# Side-chain replacements in a nanobody against a carrier domain-containing protein

The target, a carrier domain-containing protein from Gemmatimonadota (possibly one domain of it): MSGAHVVLSRAALLSELLAWLNQRFAPDGPSIRADTPLFASGLLDSLRILELIAWTERAIGREIPDAAIRMDNFATPARIAELFATEDRHALR

The starting binder, a nanobody: QVQLQESGGGLVQPGGSLRLSCAASGFTVSNKAMGWFRQAPGKEREFVAASISVLGITNYADSVKGRFTISTDNAKNTVYLQMNSLNSGDTAVYYCAAAERIVRFSDNPEVYDYWGQGTQVTVSS

This is the structural model for those sequences.
């Protein structure tokens, strides 16, 4: 437990994100997977990107720069993990 | 320096329409959480509408849904509020606001960092 700053690998971030998404949005239905289109499929309405941003910032322990806040960067769980995990700081541009 | 300047207010009959403008300088409106709020005499400031243009996100207070539309002209760095089917409950000073960070997008006026001076809208028969 802890709200402490956490540095996550791509795989760990993806695993935690999928768990959170499934618990919140698909508790009784088909699982949300790494490649599930979150917004294009209609699964999440567009305002939910703000929840994704907030969750992601908490998981990685840092603010996401405004330049990286674009709908396509949050299109799938895999894309989120690819861009915001701590492995590659250049991916946050 | 960030500046927001509203315009387009005035006197209008019930059922009428107005379009408010909020011209911004010192930042790019498409990259910010932009909001419209209003304050009637003797009341607290209330949320009207907000948008994040770069994300295609809008949100409206229940009392204005279907009647008001927020939009952005990026070339003019300006946010608009189109107000249709106005009634006496819409009489207020309307304020444009911006939050420093997109993630502060909210119906809570306290999270907005920059405010215009306001433009008066009066709906009377």
């Amino acid at each position: 437990m802890s709200g402490a700053h956490v540095v996550l690998s791509r795989a760990a971030l993806l695993s935690e994100l999928l768990a959170w998404l499934n618990q919140r949005f698909a508790p009784d239905g088909p699982s949300i997977r790494a490649d599930t289109p979150l917004f294009a499929s209609g699964l999440l309405d567009s305002l939910r990107i703000l929840e994704l941003i907030a969750w992601t910032e908490r998981a990685i322990g840092r603010e996401i720069p405004d330049a990286a806040i674009r709908m396509d960067n949050f299109a799938t769980p895999a894309r989120i993990a690819e861009l915001f995990a701590t492995e590659d700081r250049h991916a946050l541009r | 320096q960030v500046q927001l300047q509203e315009s387009g207010g005035g006197l209008v009959q019930p059922g009428g329409s107005l379009r408010l403008s909020c011209a911004a300088s010192g930042f790019t409106v498409s990259n910010k959480a932009m909001g419209w709020f209003r304050q009637a005499p003797g009341k607290e400031r209330e949320f009207v509408a907000a948008s994040i243009s770069v994300l295609g996100i809008t949100n409206y207070a229940d009392s204005v849904k279907g009647r008001f539309t927020i939009s952005t002209d990026n070339a003019k760095n300006t946010v608009y509020l189109q107000m249709n089917s106005l009634n006496s409950g819409d009489t207020a000073v309307y304020y444009c606001a911006a939050a420093e960070r997109i993630v502060r997008f909210s119906d809570n006026p306290e999270v907005y960092d920059y405010w215009g001076q306001g433009t008066q809208v009066t709906v009377s028969s």

The site is largely helical. The target's Leu47, Ile49, Leu50, Ile53, Ile69 and Met71 offer a hydrophobic surface, while its Glu57, Glu63 and Asp66 supply negative charge. The nanobody starts out meeting the site through its CDR2 and CDR3 loops. Numbering runs sequentially along each chain and follows no antibody scheme.

All structures and binding outcomes here are computed predictions, with nothing measured. Each mutant is made from, and compared with, the best design so far, called the reference.

1. Does Ile102Val, in CDR3, leave binding intact? Yes, and it is predicted to improve it. Valine is one carbon smaller yet still rests against the target's Ile69. Meanwhile the binder's Asn31 gains contact with the target's Asp66, and its Val103 with the target's Ala54, so the smaller side chain may let the loops settle closer. This mutant becomes the reference.

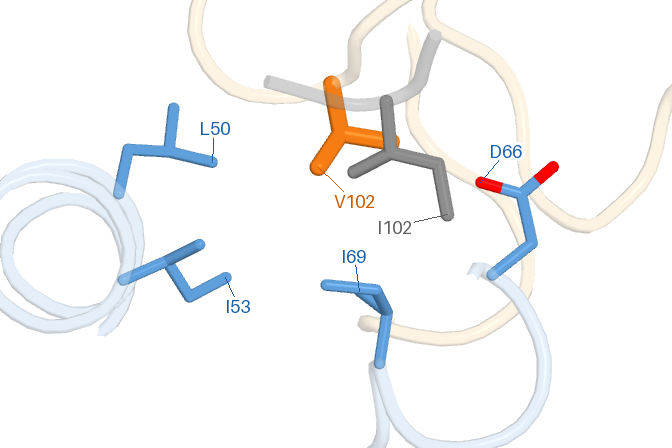
Ile102Val, with the old side chain gray, the new one orange, and the target's Leu50, Ile53, Asp66 and Ile69 blue. In every panel, a dashed line is a polar contact in that particular model; only those that persist from model to model count as bonds in the text.

2. How would Glu100Arg + Val111Lys, both in CDR3, change the interaction with the target? They would strengthen it, by prediction. Glu100 has no lasting partner, whereas arginine forms a salt bridge with the target's Glu63. Position 111 makes no stable contact before or after. Reversing the charge near an acidic surface is the likelier cause, though neither replacement is tested alone. Both are carried into the new reference.

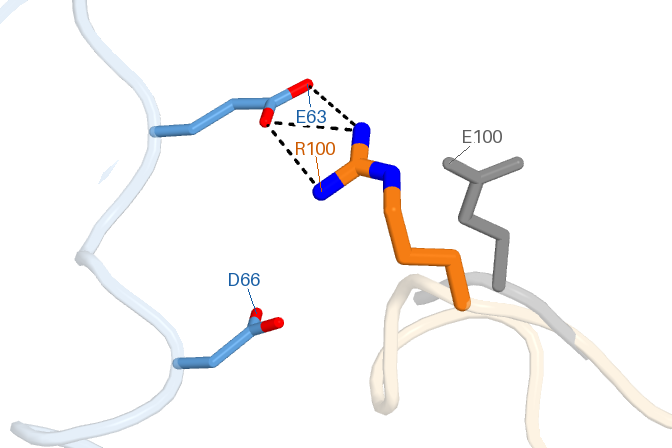
Glu100Arg with the target's Glu63 and Asp66.

3. Does Asn31Ser, in CDR1, confer improved recognition of the target? No; predicted recognition is about the same. Both small polar side chains lie against the target's Asp66, and either seems adequate there. The reference keeps asparagine.

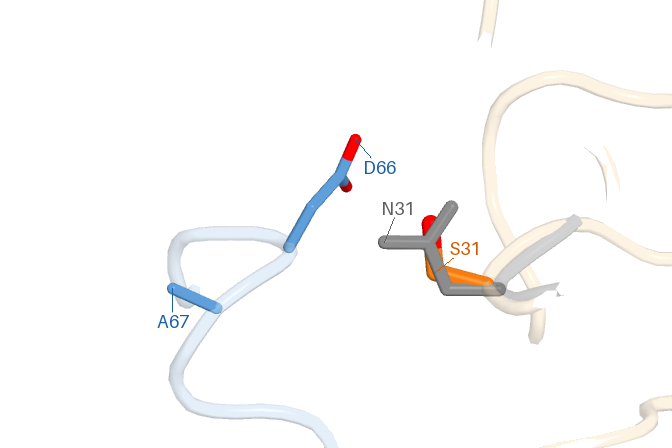
Asn31Ser with the target's Asp66 and Ala67.

4. Does Arg101Leu, in CDR3, leave binding intact? No, it severely impairs predicted binding. Arginine forms salt bridges with the target's Glu57 and Glu63 and also leans on the latter. Leucine only grazes Glu63 and has no charge to offer either carboxylate, which probably accounts for the loss. Arginine stays.

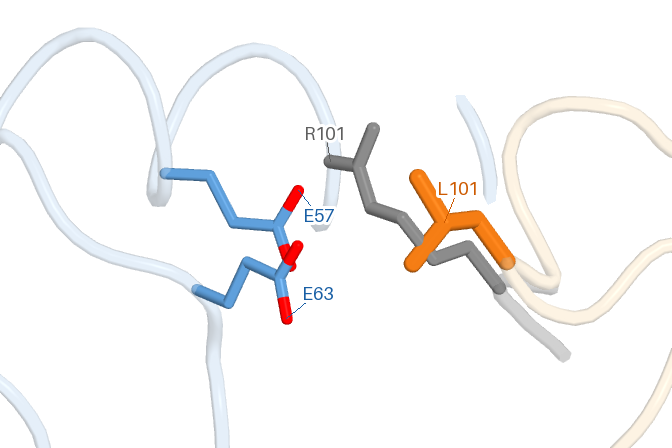
Arg101Leu with the target's Glu57 and Glu63.

5. How would Asn31Tyr + Phe105Leu, in CDR1 and CDR3, change the interaction? They would be expected to weaken it greatly. Position 31 still meets the target's Asp66, and position 105 its Leu50. The binder's Arg101 even gains a salt bridge to Asp66 and a hydrogen bond to the backbone of the target's Ile64. However, the binder's Val102 loses a contact with Leu50 that it makes in the reference. Poorer hydrophobic packing may outweigh the polar gains, but the blame cannot be assigned to one replacement. Neither is kept.

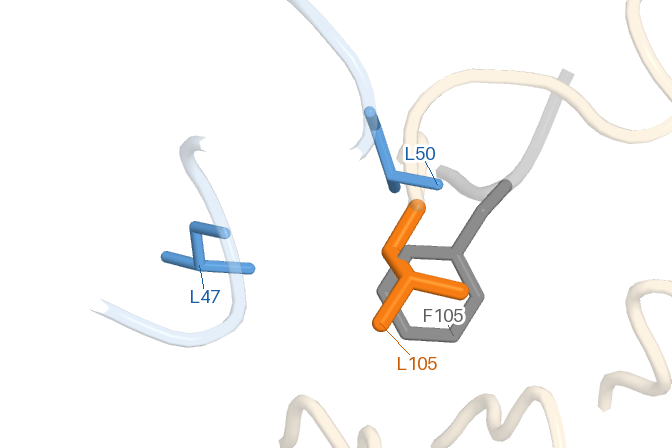
Phe105Leu with the target's Leu47 and Leu50.

6. Does Val102Ile + Val103Gly, in CDR3, confer improved recognition? No, modelled recognition worsens sharply. Isoleucine holds on to the target's Ile69 but loses Leu50, and glycine gives up valine's packing against the target's Ile53 and Ala54. The binder's Arg100 also loses its salt bridge, although its Ile57 and Arg101 pick up the target's Ser46 and Asp66, respectively. Both replacements shed nonpolar contact, so either could contribute. The reference stands.

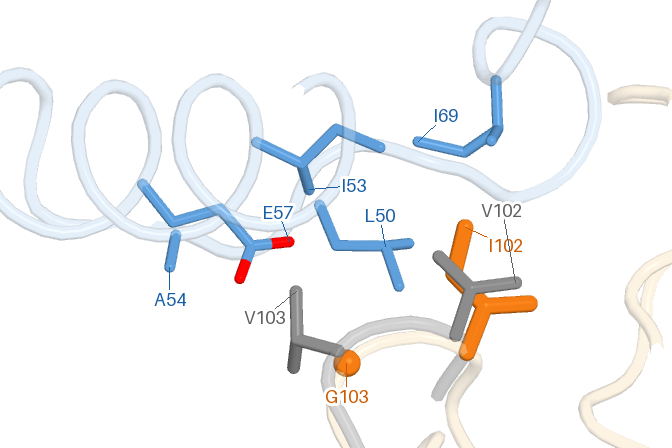
Val102Ile + Val103Gly with the target's Leu50, Ile53, Ala54, Glu57 and Ile69.

7. Does Phe105Val leave binding intact? No, it is predicted to impair binding badly. The phenylalanine ring lies against the target's Leu50, and a short, branched valine plausibly cannot cover the same surface. The mutant cannot be placed reliably on the target, so that reading rests on the old contact alone. Phenylalanine stays.

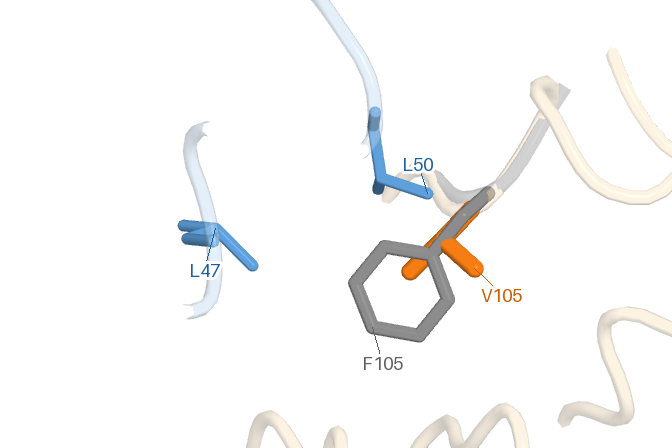
Phe105Val with the target's Leu47 and Leu50.

8. How would Arg101Tyr change the interaction? It would greatly weaken the computed interaction. Tyrosine preserves the packing against the target's Glu63, but the salt bridges to Glu57 and Glu63 disappear. Together with the leucine mutant, this suggests that bulk cannot stand in for positive charge here. The reference keeps arginine.

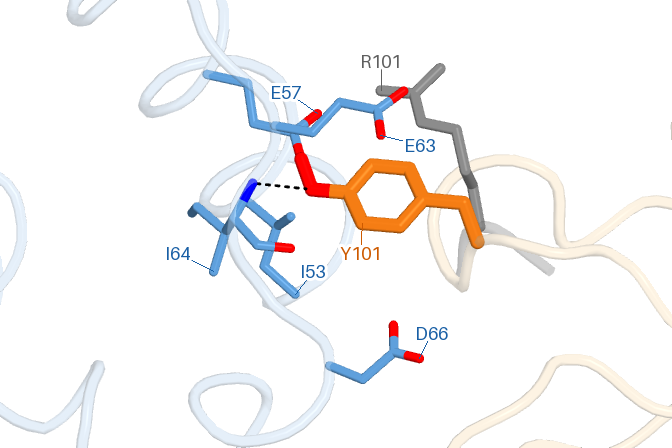
Arg101Tyr with the target's Ile53, Glu57, Glu63, Ile64 and Asp66.

9. Does Val102Ala confer improved recognition? No, recognition is predicted to worsen. Valine sits against the target's Leu50 and Ile69, which alanine only brushes, and the binder's neighboring Val103 loses the target's Ala54. A lone methyl group seems too small for the space, and valine is retained.

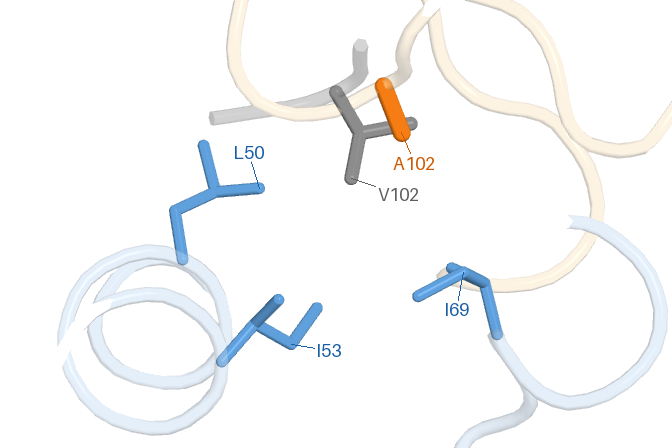
Val102Ala with the target's Leu50, Ile53 and Ile69.

10. Does Lys32Arg, in CDR1, leave binding intact? No, it impairs modelled binding. Lysine forms a salt bridge with the target's Asp66, and so does arginine. The contacts therefore leave the decline unexplained, and the reference keeps lysine.

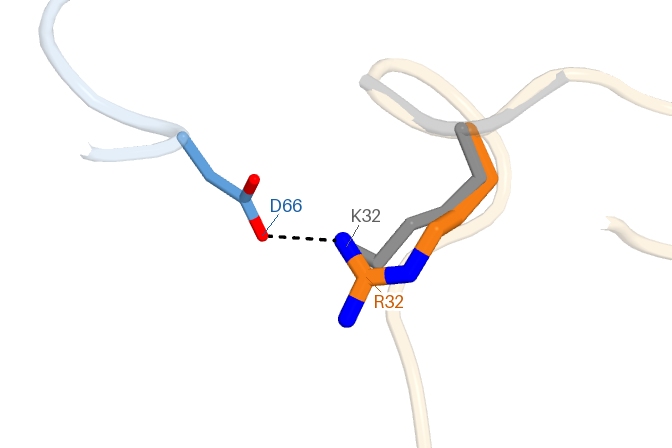
Lys32Arg with the target's Asp66.

11. How would Val102Ile alone change the interaction? It would be expected to weaken it substantially. Restoring the starting residue preserves contact with the target's Ile69 but forfeits Leu50, even with the binder's Val103 in place. Since alanine also falls short, this position appears to need a close match in size. Valine stays.

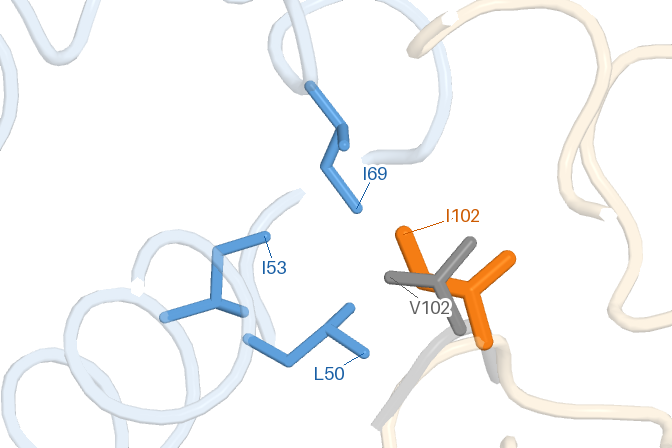
Val102Ile with the target's Leu50, Ile53 and Ile69.

12. Does Ile52Thr + Val54Thr, in CDR2, confer improved recognition? No, computed recognition is far worse. Position 52 loses its hold on the target's Leu50, while position 54, which skims the target's Ile69, now skims Arg70 too. The binder's Val102 also comes away from Leu50, though its Arg101 gains a hydrogen bond to the backbone of the target's Ile64. Hydroxyl groups probably suit this greasy surface poorly, but the effects of the replacements cannot be separated. Both are dropped.

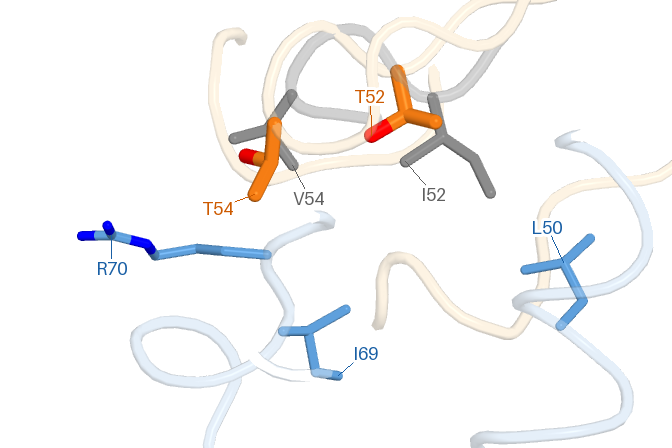
Ile52Thr + Val54Thr with the target's Leu50, Ile69 and Arg70.

13. Does Ile52Tyr leave binding intact? No, predicted binding falls steeply. Tyrosine trades isoleucine's packing against the target's Leu50 for a glancing contact with its Ile69. The binder's Val102 loses Leu50 as well, and its Arg100 loses the target's Glu63, while its Ile57 gains the target's Ser46. Such scattered changes suggest that the large ring shifts how the nanobody sits. Isoleucine stays.

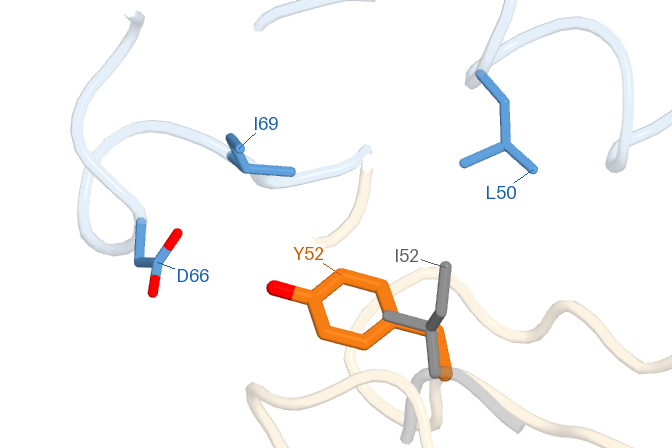
Ile52Tyr with the target's Leu50, Asp66 and Ile69.

14. How would Asn31Phe + Lys32Gln change the interaction? They would weaken it drastically, by prediction. In the reference, both CDR1 residues engage the target's Asp66. Neutral glutamine cannot reproduce lysine's salt bridge, and phenylalanine is an unlikely partner for a carboxylate. With no dependable structure for this complex, those reasons remain conjecture. The reference is unchanged.

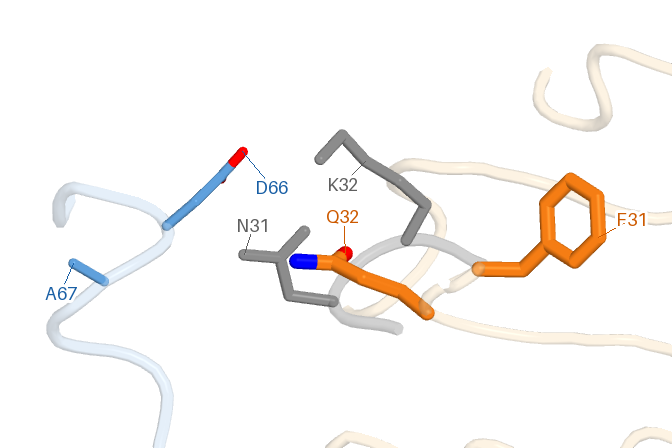
Asn31Phe + Lys32Gln with the target's Asp66 and Ala67.

15. Does Asn31Lys + Lys32Tyr confer improved recognition? No, it is predicted to worsen greatly. Neither new side chain settles on the target, so the packing and salt bridge that these positions make with its Asp66 are gone. A lysine one position earlier apparently cannot take over the job, at least beside tyrosine. Neither replacement is kept.

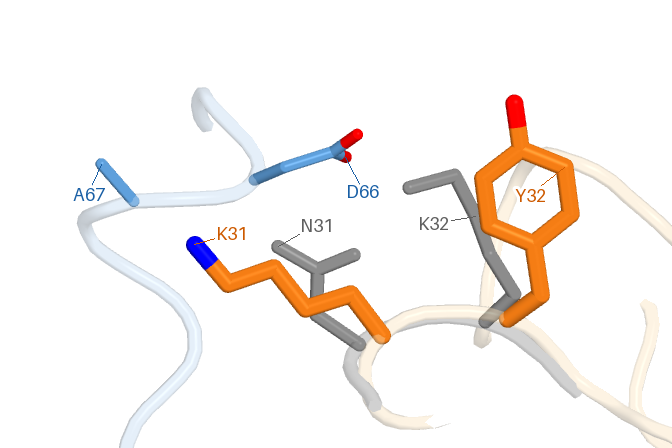
Asn31Lys + Lys32Tyr with the target's Asp66 and Ala67.

16. Does Val54Gly, in CDR2, leave binding intact? No, it impairs computed binding. Valine makes only faint contact with the target's Ile69, and glycine makes none that persists. So small a loss hardly explains the result, though glycine may also loosen the loop. Valine remains.

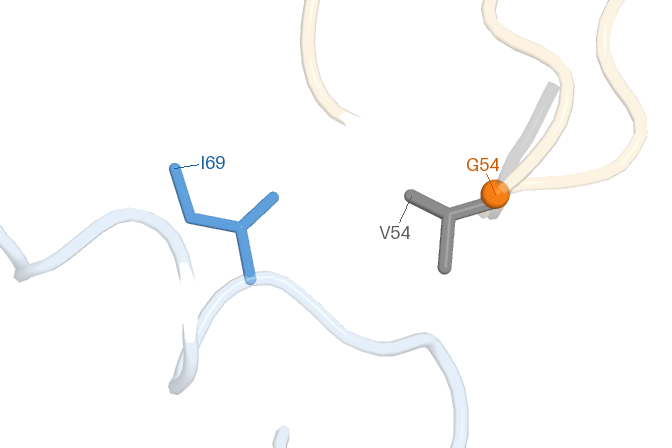
Val54Gly with the target's Ile69.

17. How would Asn31Lys + Ile57Ser, in CDR1 and CDR2, change the interaction? They would be expected to weaken it severely. In the reference, Asn31 meets the target's Asp66, and Ile57 covers the target's Leu47 and Leu50. Small, polar serine would probably serve those leucines poorly, but the mutant's placement is uncertain and neither replacement is tested alone. The reference stands.

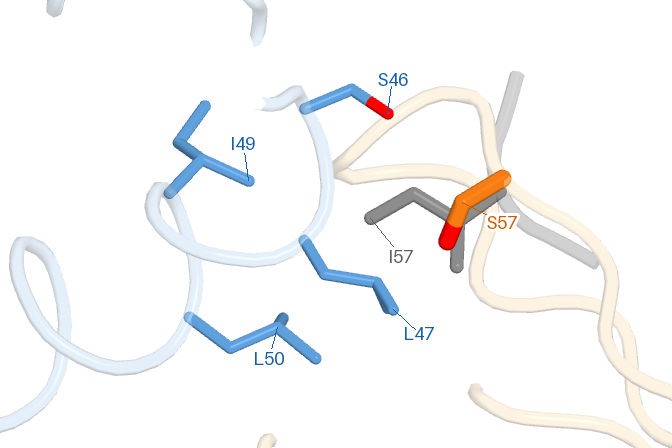
Ile57Ser, laid onto the reference's pose, with the target's Ser46, Leu47, Ile49 and Leu50.

The best design overall is mutant 2, carrying Glu100Arg + Ile102Val + Val111Lys. It is predicted to bind far better than the starting nanobody, and its interface is modelled with moderate confidence.

Its sequence: QVQLQESGGGLVQPGGSLRLSCAASGFTVSNKAMGWFRQAPGKEREFVAASISVLGITNYADSVKGRFTISTDNAKNTVYLQMNSLNSGDTAVYYCAAARRVVRFSDNPEKYDYWGQGTQVTVSS

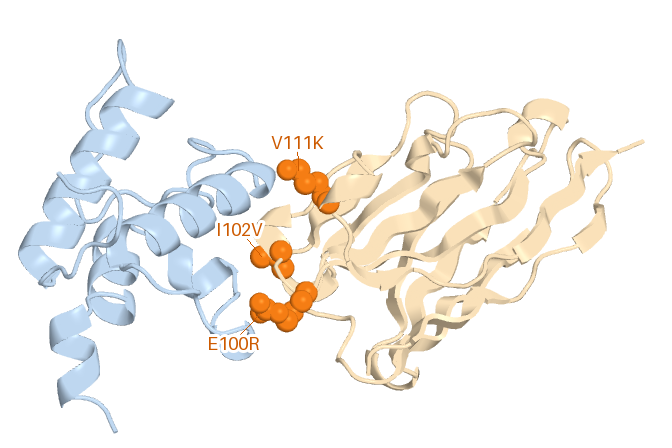
The whole final complex, with the target pale blue, the binder pale orange, and the side chains that differ from the start as orange spheres.

What, then, does this target want from a binder? Over its hydrophobic surface, the predictions favor nonpolar side chains of well-matched size. The binder's Ile52, Ile57, Val102 and Phe105 converge on the target's Leu50, and its Val103 covers the target's Ile53 and Ala54. Valine is preferred to both alanine and isoleucine at 102, phenylalanine to valine at 105, and isoleucine to tyrosine at 52. The binder's Leu55 lies against the target's Ile49, Ile69, Arg70 and Met71, although no mutant tests it.

Facing the acidic residues, the predictions favor well-placed positive charge: Arg101 for the target's Glu57 and Glu63, Lys32 for its Asp66, and probably Arg100 for its Glu63. Binder position 31 accepts either asparagine or serine, and Lys111 has no demonstrated role. The predictions argue against removing the charge at 101, exchanging Lys32 even for arginine, and putting glycine at 54. Less directly, through paired replacements, they also disfavor glycine at 103 and small polar side chains at 52 and 57.